User: My target is a bacterial CoA-binding domain-containing protein, and my binder is a nanobody. How does the starting design sit on it?

Target: MSKTLVVGASTNPGRYSNTAIRRLVDNNIETTAFGIRGGTVSGVQIKDNLVDFQNIDTVTLYLSPKNQKEYYQQVVDLKPKRVIFNPGTENPEFYKILENAGIAVEVSCTLVLLATGQY

Starting nanobody: QVQLVESGGGSVQPGGSLRLSCVVSGYTSGIFGIGWFRQVPGKGLEWVSGIFLRSGRTYYADSVKGRFTISQDNAKNTVYLQMNSLKPEDTAMYYCAAFRGLGPPGKPFEYWGKGTQVTVSS

The predicted pose of the binder on its target:
């Protein structure tokens, strides 16, 4: 199974990124998490430095386009096969950056993909 | 406020084709995706196919891959399900459903149509 990094992770159960971590783990997907506040969700430690992650196949974004800007190069440097833009995170500027780096862009919803077996 | 209306159901013989339509009305600009589900009486809902409207990316359950095609016509606020090579096992009530990504995280499809019946029989 391919390793996933949740960017914009939160311990707040009202946040979609929190539910995404829980659903990824429930679906037996190797899950890692990045967020500025730290914490743990479903046994996944939320780290606050993107350079700490290796061998990431999929990045799933739970950051607004504004908050994505400071992470463009760091996400590219992770060299994932794909980056998923969930509802509210759509960012055509970043699509272009990722595509120029050979990284697939998916404008979709991680929760729907998990619920339908299409992750 | 969002309403989904399915149409295009009917009876066909095995091997036949039907095209279902899902017309979305009301507050439509916030709809992120449309899915088709089906239900045989006495059984649970089965997801069939989905489309993410902004990217056009499509997905299919294994049971319908190669036979069904989902598509959109944004000018008509309509999503289609083209069903080819129909089998008796495809007999069901077909529903379209929409999600915006703003509802409860455990329940992604927020809006549902009332369904259209598809019957495949000799």
């Amino acid at each position: 199974m391919s390793k996933t990094l949740v960017v914009g992770a939160s311990t707040n159960p009202g946040r979609y990124s929190n539910t995404a971590i829980r659903r990824l783990v429930d679906n037996n997907i190797e899950t890692t998490a990045f967020g500025i506040r730290g914490g743990t969700v479903s046994g996944v430690q939320i780290k606050d430095n993107l350079v700490d992650f290796q061998n990431i196949d999929t990045v799933t974004l739970y950051l607004s386009p504004k908050n994505q800007k400071e992470y463009y190069q760091q996400v590219v440097d992770l060299k994932p096969k794909r980056v998923i833009f969930n509802p509210g995170t759509e960012n055509p500027e970043f699509y272009k950056i990722l595509e120029n780096a050979g990284i697939a862009v998916e404008v979709s919803c991680t929760l729907v993909l998990l619920a339908t077996g299409q992750y | 406020q969002v309403q989904l209306v399915e149409s295009g159901g009917g009876s066909v013989q095995p091997g036949g084709s039907l095209r279902l339509s899902c017309v979305v009305s009301g507050y439509t600009s916030g709809i992120f995706g449309i899915g088709w589900f089906r239900q045989v009486p006495g059984k649970g809902l089965e997801w069939v196919s989905g489309i993410f409207l902004r990217s056009g990316r499509t997905y299919y359950a294994d049971s319908v891959k190669g036979r069904f095609t989902i598509s959109q016509d944004n000018a008509k606020n309509t999503v289609y399900l083209q069903m080819n090579s129909l089998k008796p096992e495809d007999t069901a009530m077909y529903y379209c459903a929409a999600f915006r990504g703003l509802g409860p995280p455990g329940k992604p499809f927020e809006y549902w149509g009332k369904g259209t019946q598809v019957t495949v029989s000799s």

Reply: With each chain numbered sequentially, not by an antibody scheme, the binder's F32 in CDR1, F52 in CDR2, and F99, P108 and F109 in CDR3 cover a largely nonpolar target patch around P87, C109 and V112. Binder R54 and R57 form salt bridges with target E90 and E106, respectively. The CDR3 backbone hydrogen-bonds to target Y16, while binder W47, Y59 and Y60 meet target Q118. All structures and binding effects here are computed predictions, not measurements.

User: What does G101→A do to the binder?

Reply: G101 makes a backbone hydrogen bond to target Y16. With alanine, predicted binding is essentially unchanged, so the starting design remains the template, the best design so far on which each variant is built. A101 only grazes target Y16 and P87, suggesting that a methyl group fits but adds little.

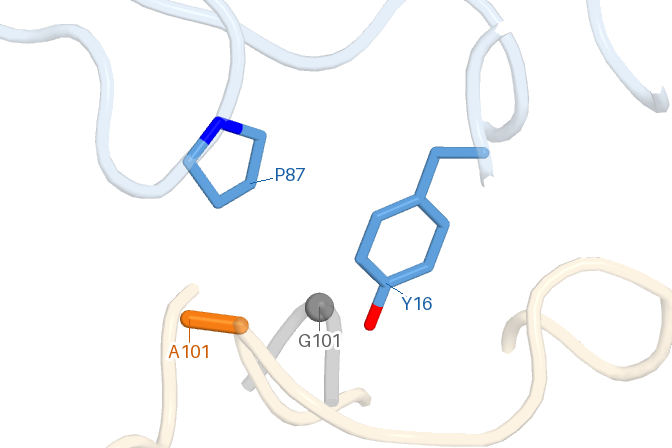
Binder mutation G101→A beside target Y16 and P87, with the old side chain gray, the new one orange and target residues blue. Dashes in these pictures mark polar contacts in a single prediction; only those that persist from model to model count as bonds in the text.

User: What about Y59→S + G101→V + P108→I?

Reply: Y59 lies against target L113 and Q118, G101 bonds to target Y16, and P108 touches target V112. Computed binding goes down, and the template stays. The variant cannot be placed reliably on the target, so contacts cannot show which mutation is responsible.

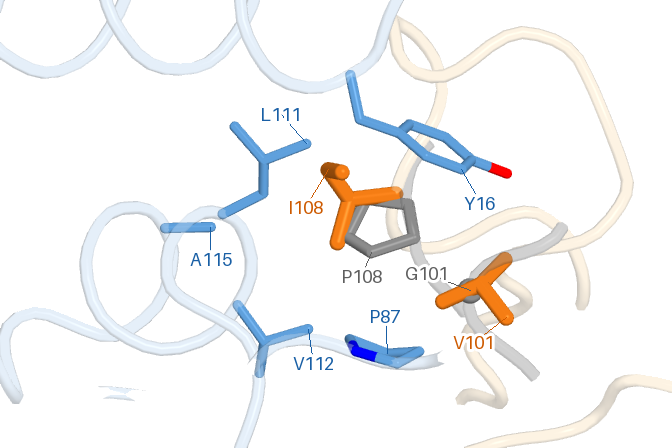
Binder P108→I and G101→V near target Y16, P87, L111 and V112.

User: And F32→V + F99→M + G103→A?

Reply: F32 covers target P87, V107 and S108, F99 meets target C109 and V112, and the G103 backbone bonds to target Y16. This variant is expected to be a much weaker binder. Its placement is uncertain; losing aromatic surface or restricting the loop could each contribute.

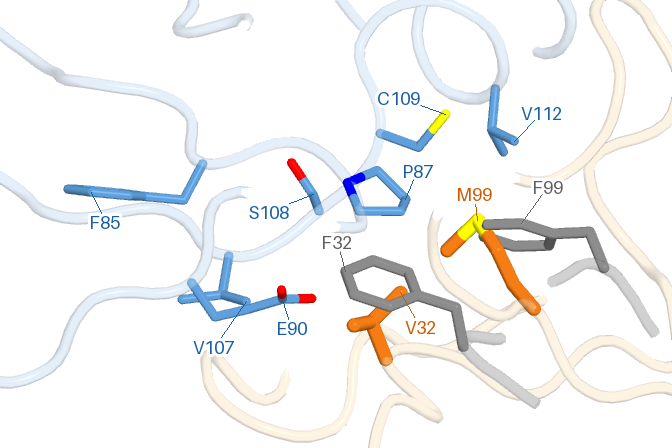
Binder F32→V and F99→M with target P87, V107, C109 and V112.

User: What happens with P108→L?

Reply: P108 rests on target V112. Predicted binding is improved, and this variant becomes the template. L108 keeps that contact and also reaches target L111, so the longer nonpolar side chain probably buries more of this hydrophobic helix surface.

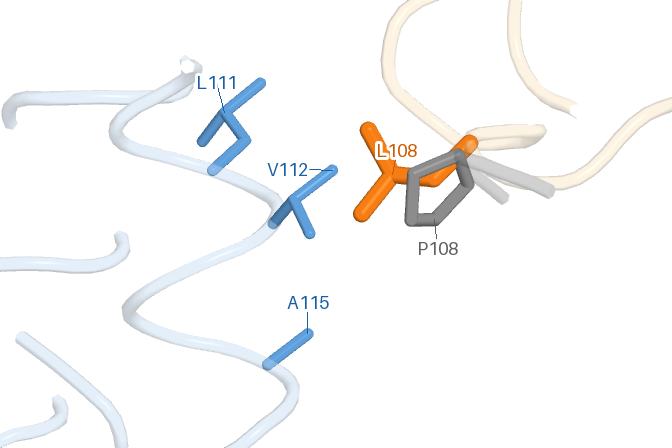
Binder P108→L beside target L111, V112 and A115.

User: How does F32→Y + G101→R + F109→L fare?

Reply: F32 sits against target P87, V107 and S108, G101 bonds to target Y16, and F109 touches target V112. Computed binding goes down sharply, and no dependable arrangement emerges. Added bulk and polarity near target P87 may be hard to accommodate, but the mutations are not tested separately.

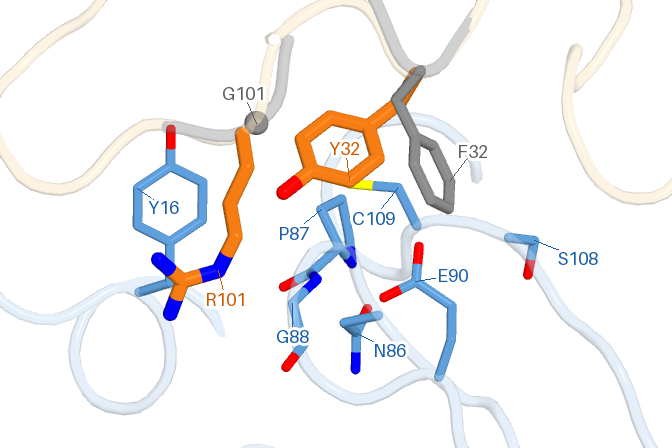
Binder F32→Y and G101→R, laid onto the earlier design's pose, near target Y16, N86, P87 and E90.

User: What about F99→N + L102→F + P105→I?

Reply: F99 contacts target C109 and V112, the L102 backbone bonds to target Y16, and P105 leans on target Y16 and T19. Together the mutations are expected to reduce affinity. N99 retains only target V112, F102 lies against target Y16, I105 shifts to target R23, and binder F32 picks up target C109. A polar amide on a nonpolar patch, or the loss of proline's rigidity, may outweigh the new contacts.

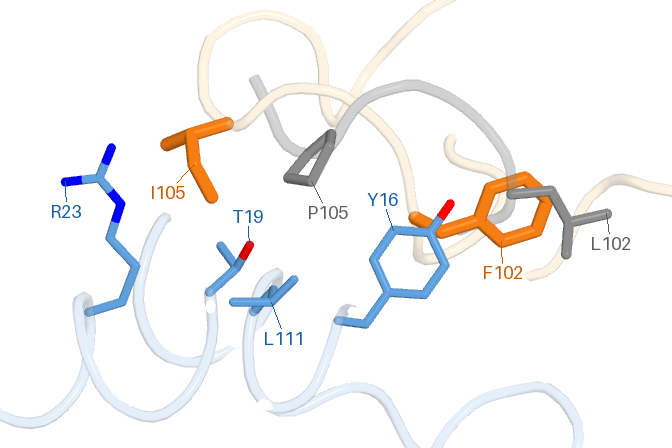
Binder P105→I and L102→F near target Y16, T19 and R23, with the old binder laid onto the new pose.

User: What does R57→M do?

Reply: R57 lies along target E106 and forms a salt bridge with it. Predicted binding is greatly reduced. There is no trustworthy pose to inspect, but methionine is long and uncharged, which points to the lost charge pairing as a likely cause.

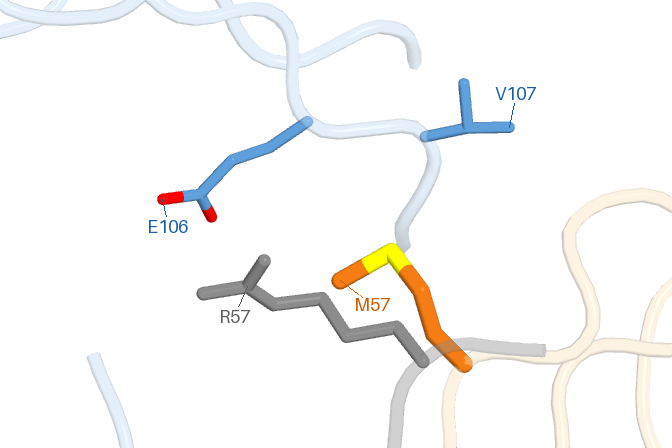
Binder R57→M beside target E106 and V107.

User: And F32→A + Y59→R + F109→T?

Reply: In this template, F32 meets target P87, V107 and S108, Y59 meets target V112 and Q118, and F109 also touches target V112. The variant is expected to be a far weaker binder, and its position is unresolved. Removing these rings together plausibly strips away much of the nonpolar interface.

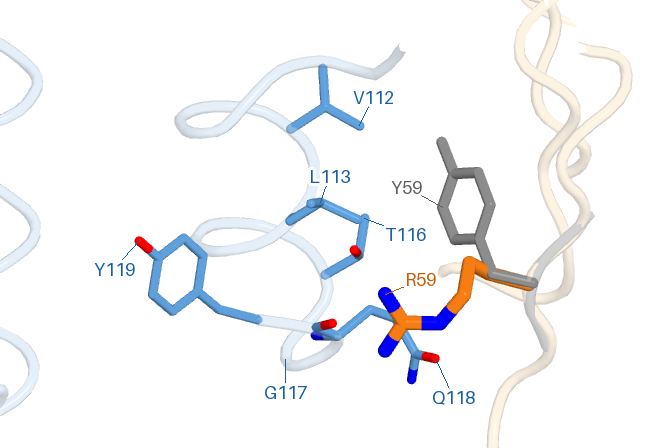
Binder Y59→R, laid onto the earlier design's pose, near target V112, L113, T116 and Q118.

User: How about R57→Y?

Reply: This again replaces the arginine paired with target E106. Computed binding goes down steeply. Y57 touches target E106 and S108 but makes no salt bridge. Taken with the methionine result, this suggests that contact alone cannot substitute for the positive charge.

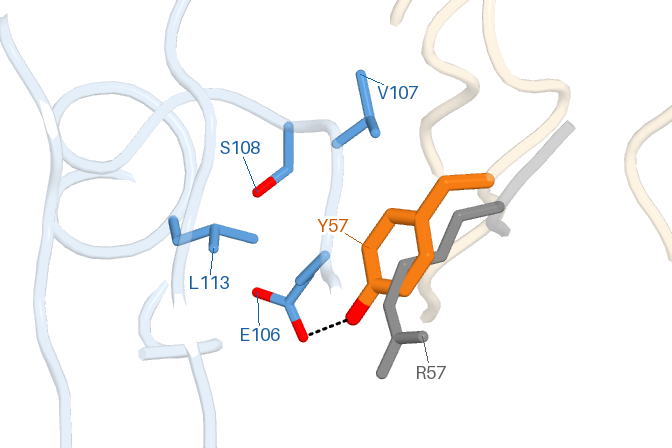
Binder R57→Y with target E106, V107, S108 and L113.

User: What happens with S55→L?

Reply: S55 touches target V107 and hydrogen-bonds to its backbone. The mutation is expected to enhance affinity, and it joins L108 in the template. L55 loses the hydrogen bond but stays against target V107, which binder R54 now contacts too. Nonpolar contact with the valine seems worth more than a hydrogen bond that water could also supply.

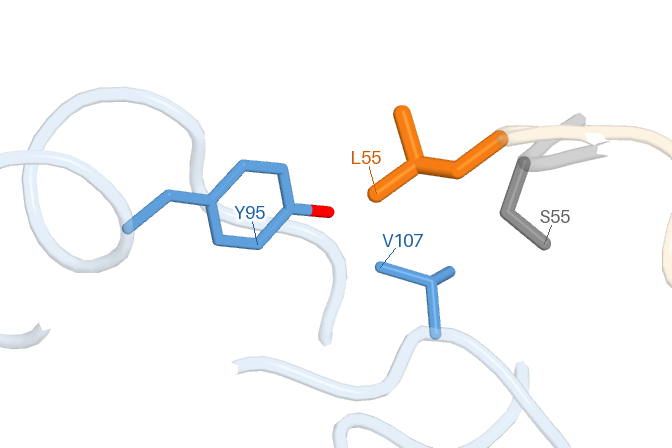
Binder S55→L beside target Y95 and V107.

User: What about F99→M + L102→Q + G106→D?

Reply: F99 rests on target C109 and V112, L102 only brushes target Y16, and binder G106 has no consistent target contact. Computed binding goes up, and all three mutations enter the template. The contacts do not explain why: M99 meets the same residues, Q102 remains marginal, and D106 finds no steady partner. Flexible methionine may fit better, or polar residues may suit the exposed loop, but none can be credited individually.

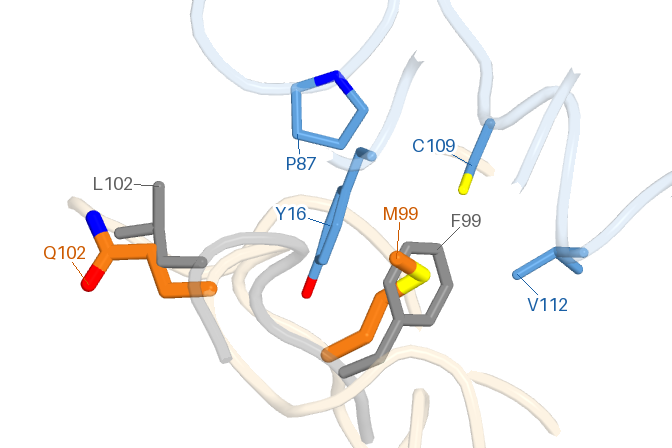
Binder F99→M and L102→Q with target Y16, P87, C109 and V112.

User: What does F52→L do?

Reply: F52 spans target S108, C109, V112 and L113. Predicted binding is severely reduced, with no reliable placement. Leucine is also hydrophobic, so the ring's size and flat shape probably matter here.

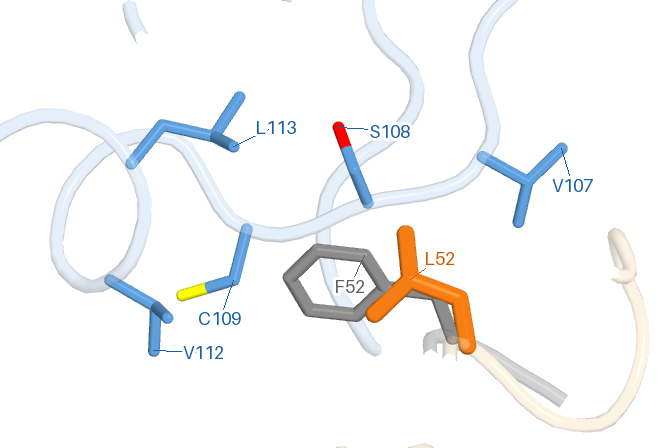
Binder F52→L, laid onto the earlier design's pose, against target S108, C109, V112 and L113.

User: And F32→L + R57→L + G103→M?

Reply: F32 now contacts target N86, P87, E90, V107 and S108, R57 pairs with target E106, and the G103 backbone bonds to target Y16. This combination is expected to reduce affinity greatly, and its binding geometry is uncertain. Given the other R57 variants, the lost charge might suffice, though the accompanying mutations may add to it.

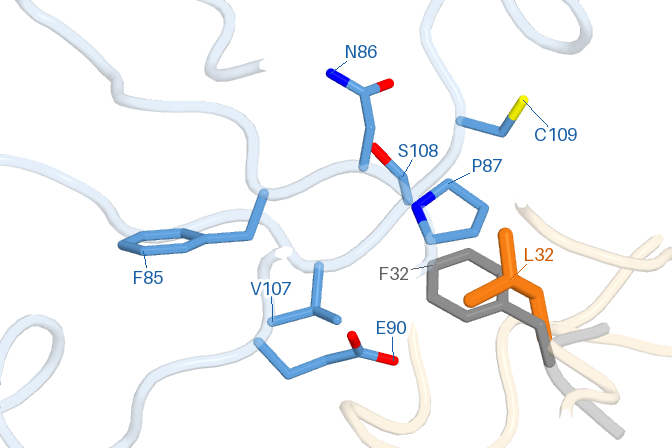
Binder F32→L, laid onto the earlier design's pose, among target N86, P87, E90, V107 and S108.

User: How does F32→S + F52→I + G101→N fare?

Reply: F32 occupies the site around target P87 and V107, F52 covers target S108, C109, V112 and L113, and G101 skims target Y16 and P87. Computed binding goes down a long way. No convincing pose emerges, but losing both central rings is a plausible cause, consistent with F52→L.

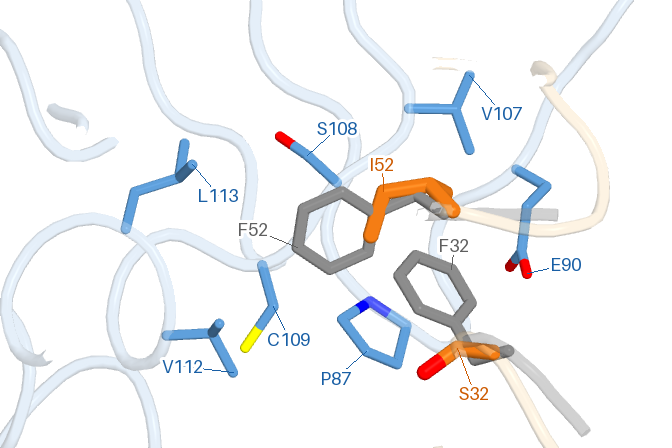
Binder F32→S and F52→I, laid onto the earlier design's pose, near target P87, V107, C109 and L113.

User: What about G103→I?

Reply: G103 hydrogen-bonds through its backbone to target Y16. The variant is expected to be a much weaker binder. I103 keeps that bond, while binder F32 loses contact with target N86, a small change that hardly explains the drop. Glycine may allow a loop shape that branched isoleucine strains.

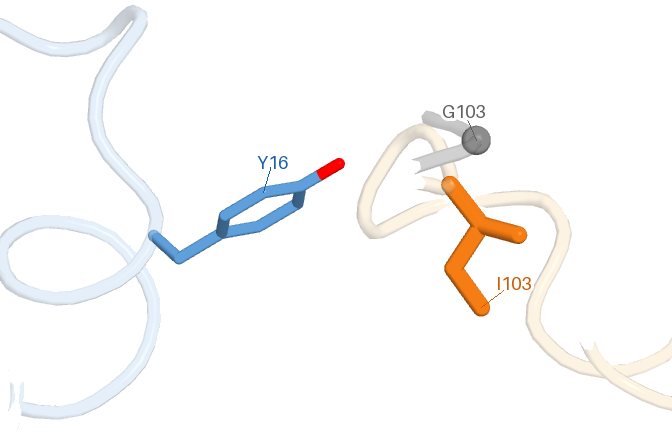
Binder G103→I beside target Y16.

User: And G101→I?

Reply: G101 makes only glancing contact with target Y16 and P87. Predicted binding is strongly reduced. I101 presses against target P87, and binder F32 again loses target N86. Since alanine is tolerated, the likely problem is bulk that disturbs the seating of F32.

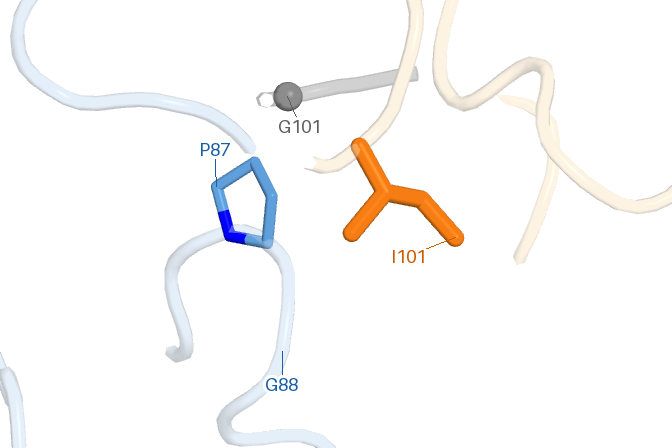
Binder G101→I beside target P87 and G88.

User: What happens with F32→N + Y59→S + L108→V?

Reply: F32 nestles among target N86, P87, E90, V107 and S108, Y59 touches target Q118, and L108 covers target L111 and V112. Computed binding goes down heavily, so the template stays. The pose is undetermined, but each replacement is smaller and two are distinctly polar, so lost hydrophobic contact is a reasonable guess.

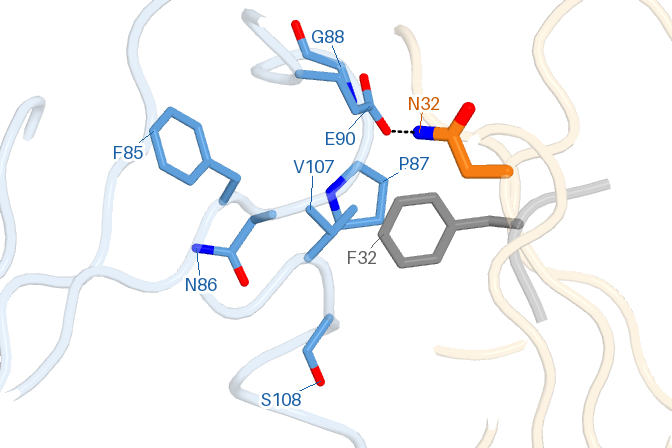
Binder F32→N among target N86, P87, E90, V107 and S108.

User: Which design comes out best overall?

Reply: The design carrying S55→L + F99→M + L102→Q + G106→D + P108→L. It is expected to be a much stronger binder than the starting nanobody, and its interface is predicted with confidence.

Final sequence: QVQLVESGGGSVQPGGSLRLSCVVSGYTSGIFGIGWFRQVPGKGLEWVSGIFLRLGRTYYADSVKGRFTISQDNAKNTVYLQMNSLKPEDTAMYYCAAMRGQGPPDKLFEYWGKGTQVTVSS

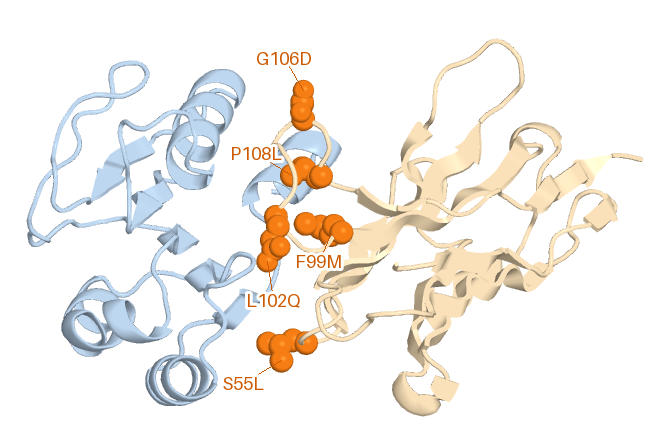
The whole final complex, with the target pale blue, the binder pale orange and side chains that differ from the start as orange spheres.

User: So what does this target want from a binder?

Reply: The predictions favor hydrophobic coverage of target V107, C109, L111, V112 and L113. On the binder, that means phenylalanine at 52, leucines at 55 and 108, and a nonpolar residue such as methionine at 99. Binder F32, Y59 and F109 also look worth keeping, although they change only alongside other mutations.

Around that patch, the predictions favor a positive charge at binder 57, facing target E106. The best design also retains binder R54 against target E90, and binder W47 and Y60 against target Q118, none of them tested by mutation. Near target Y16 and P87, small binder residues are preferred: glycine at 103, and glycine or alanine at 101. Polar side chains are accepted at binder 102 and 106, which have little target contact.

The changes to avoid for predicted affinity are neutralizing binder R57, trading the central rings for smaller side chains, and putting bulky branched residues at binder 101 or 103.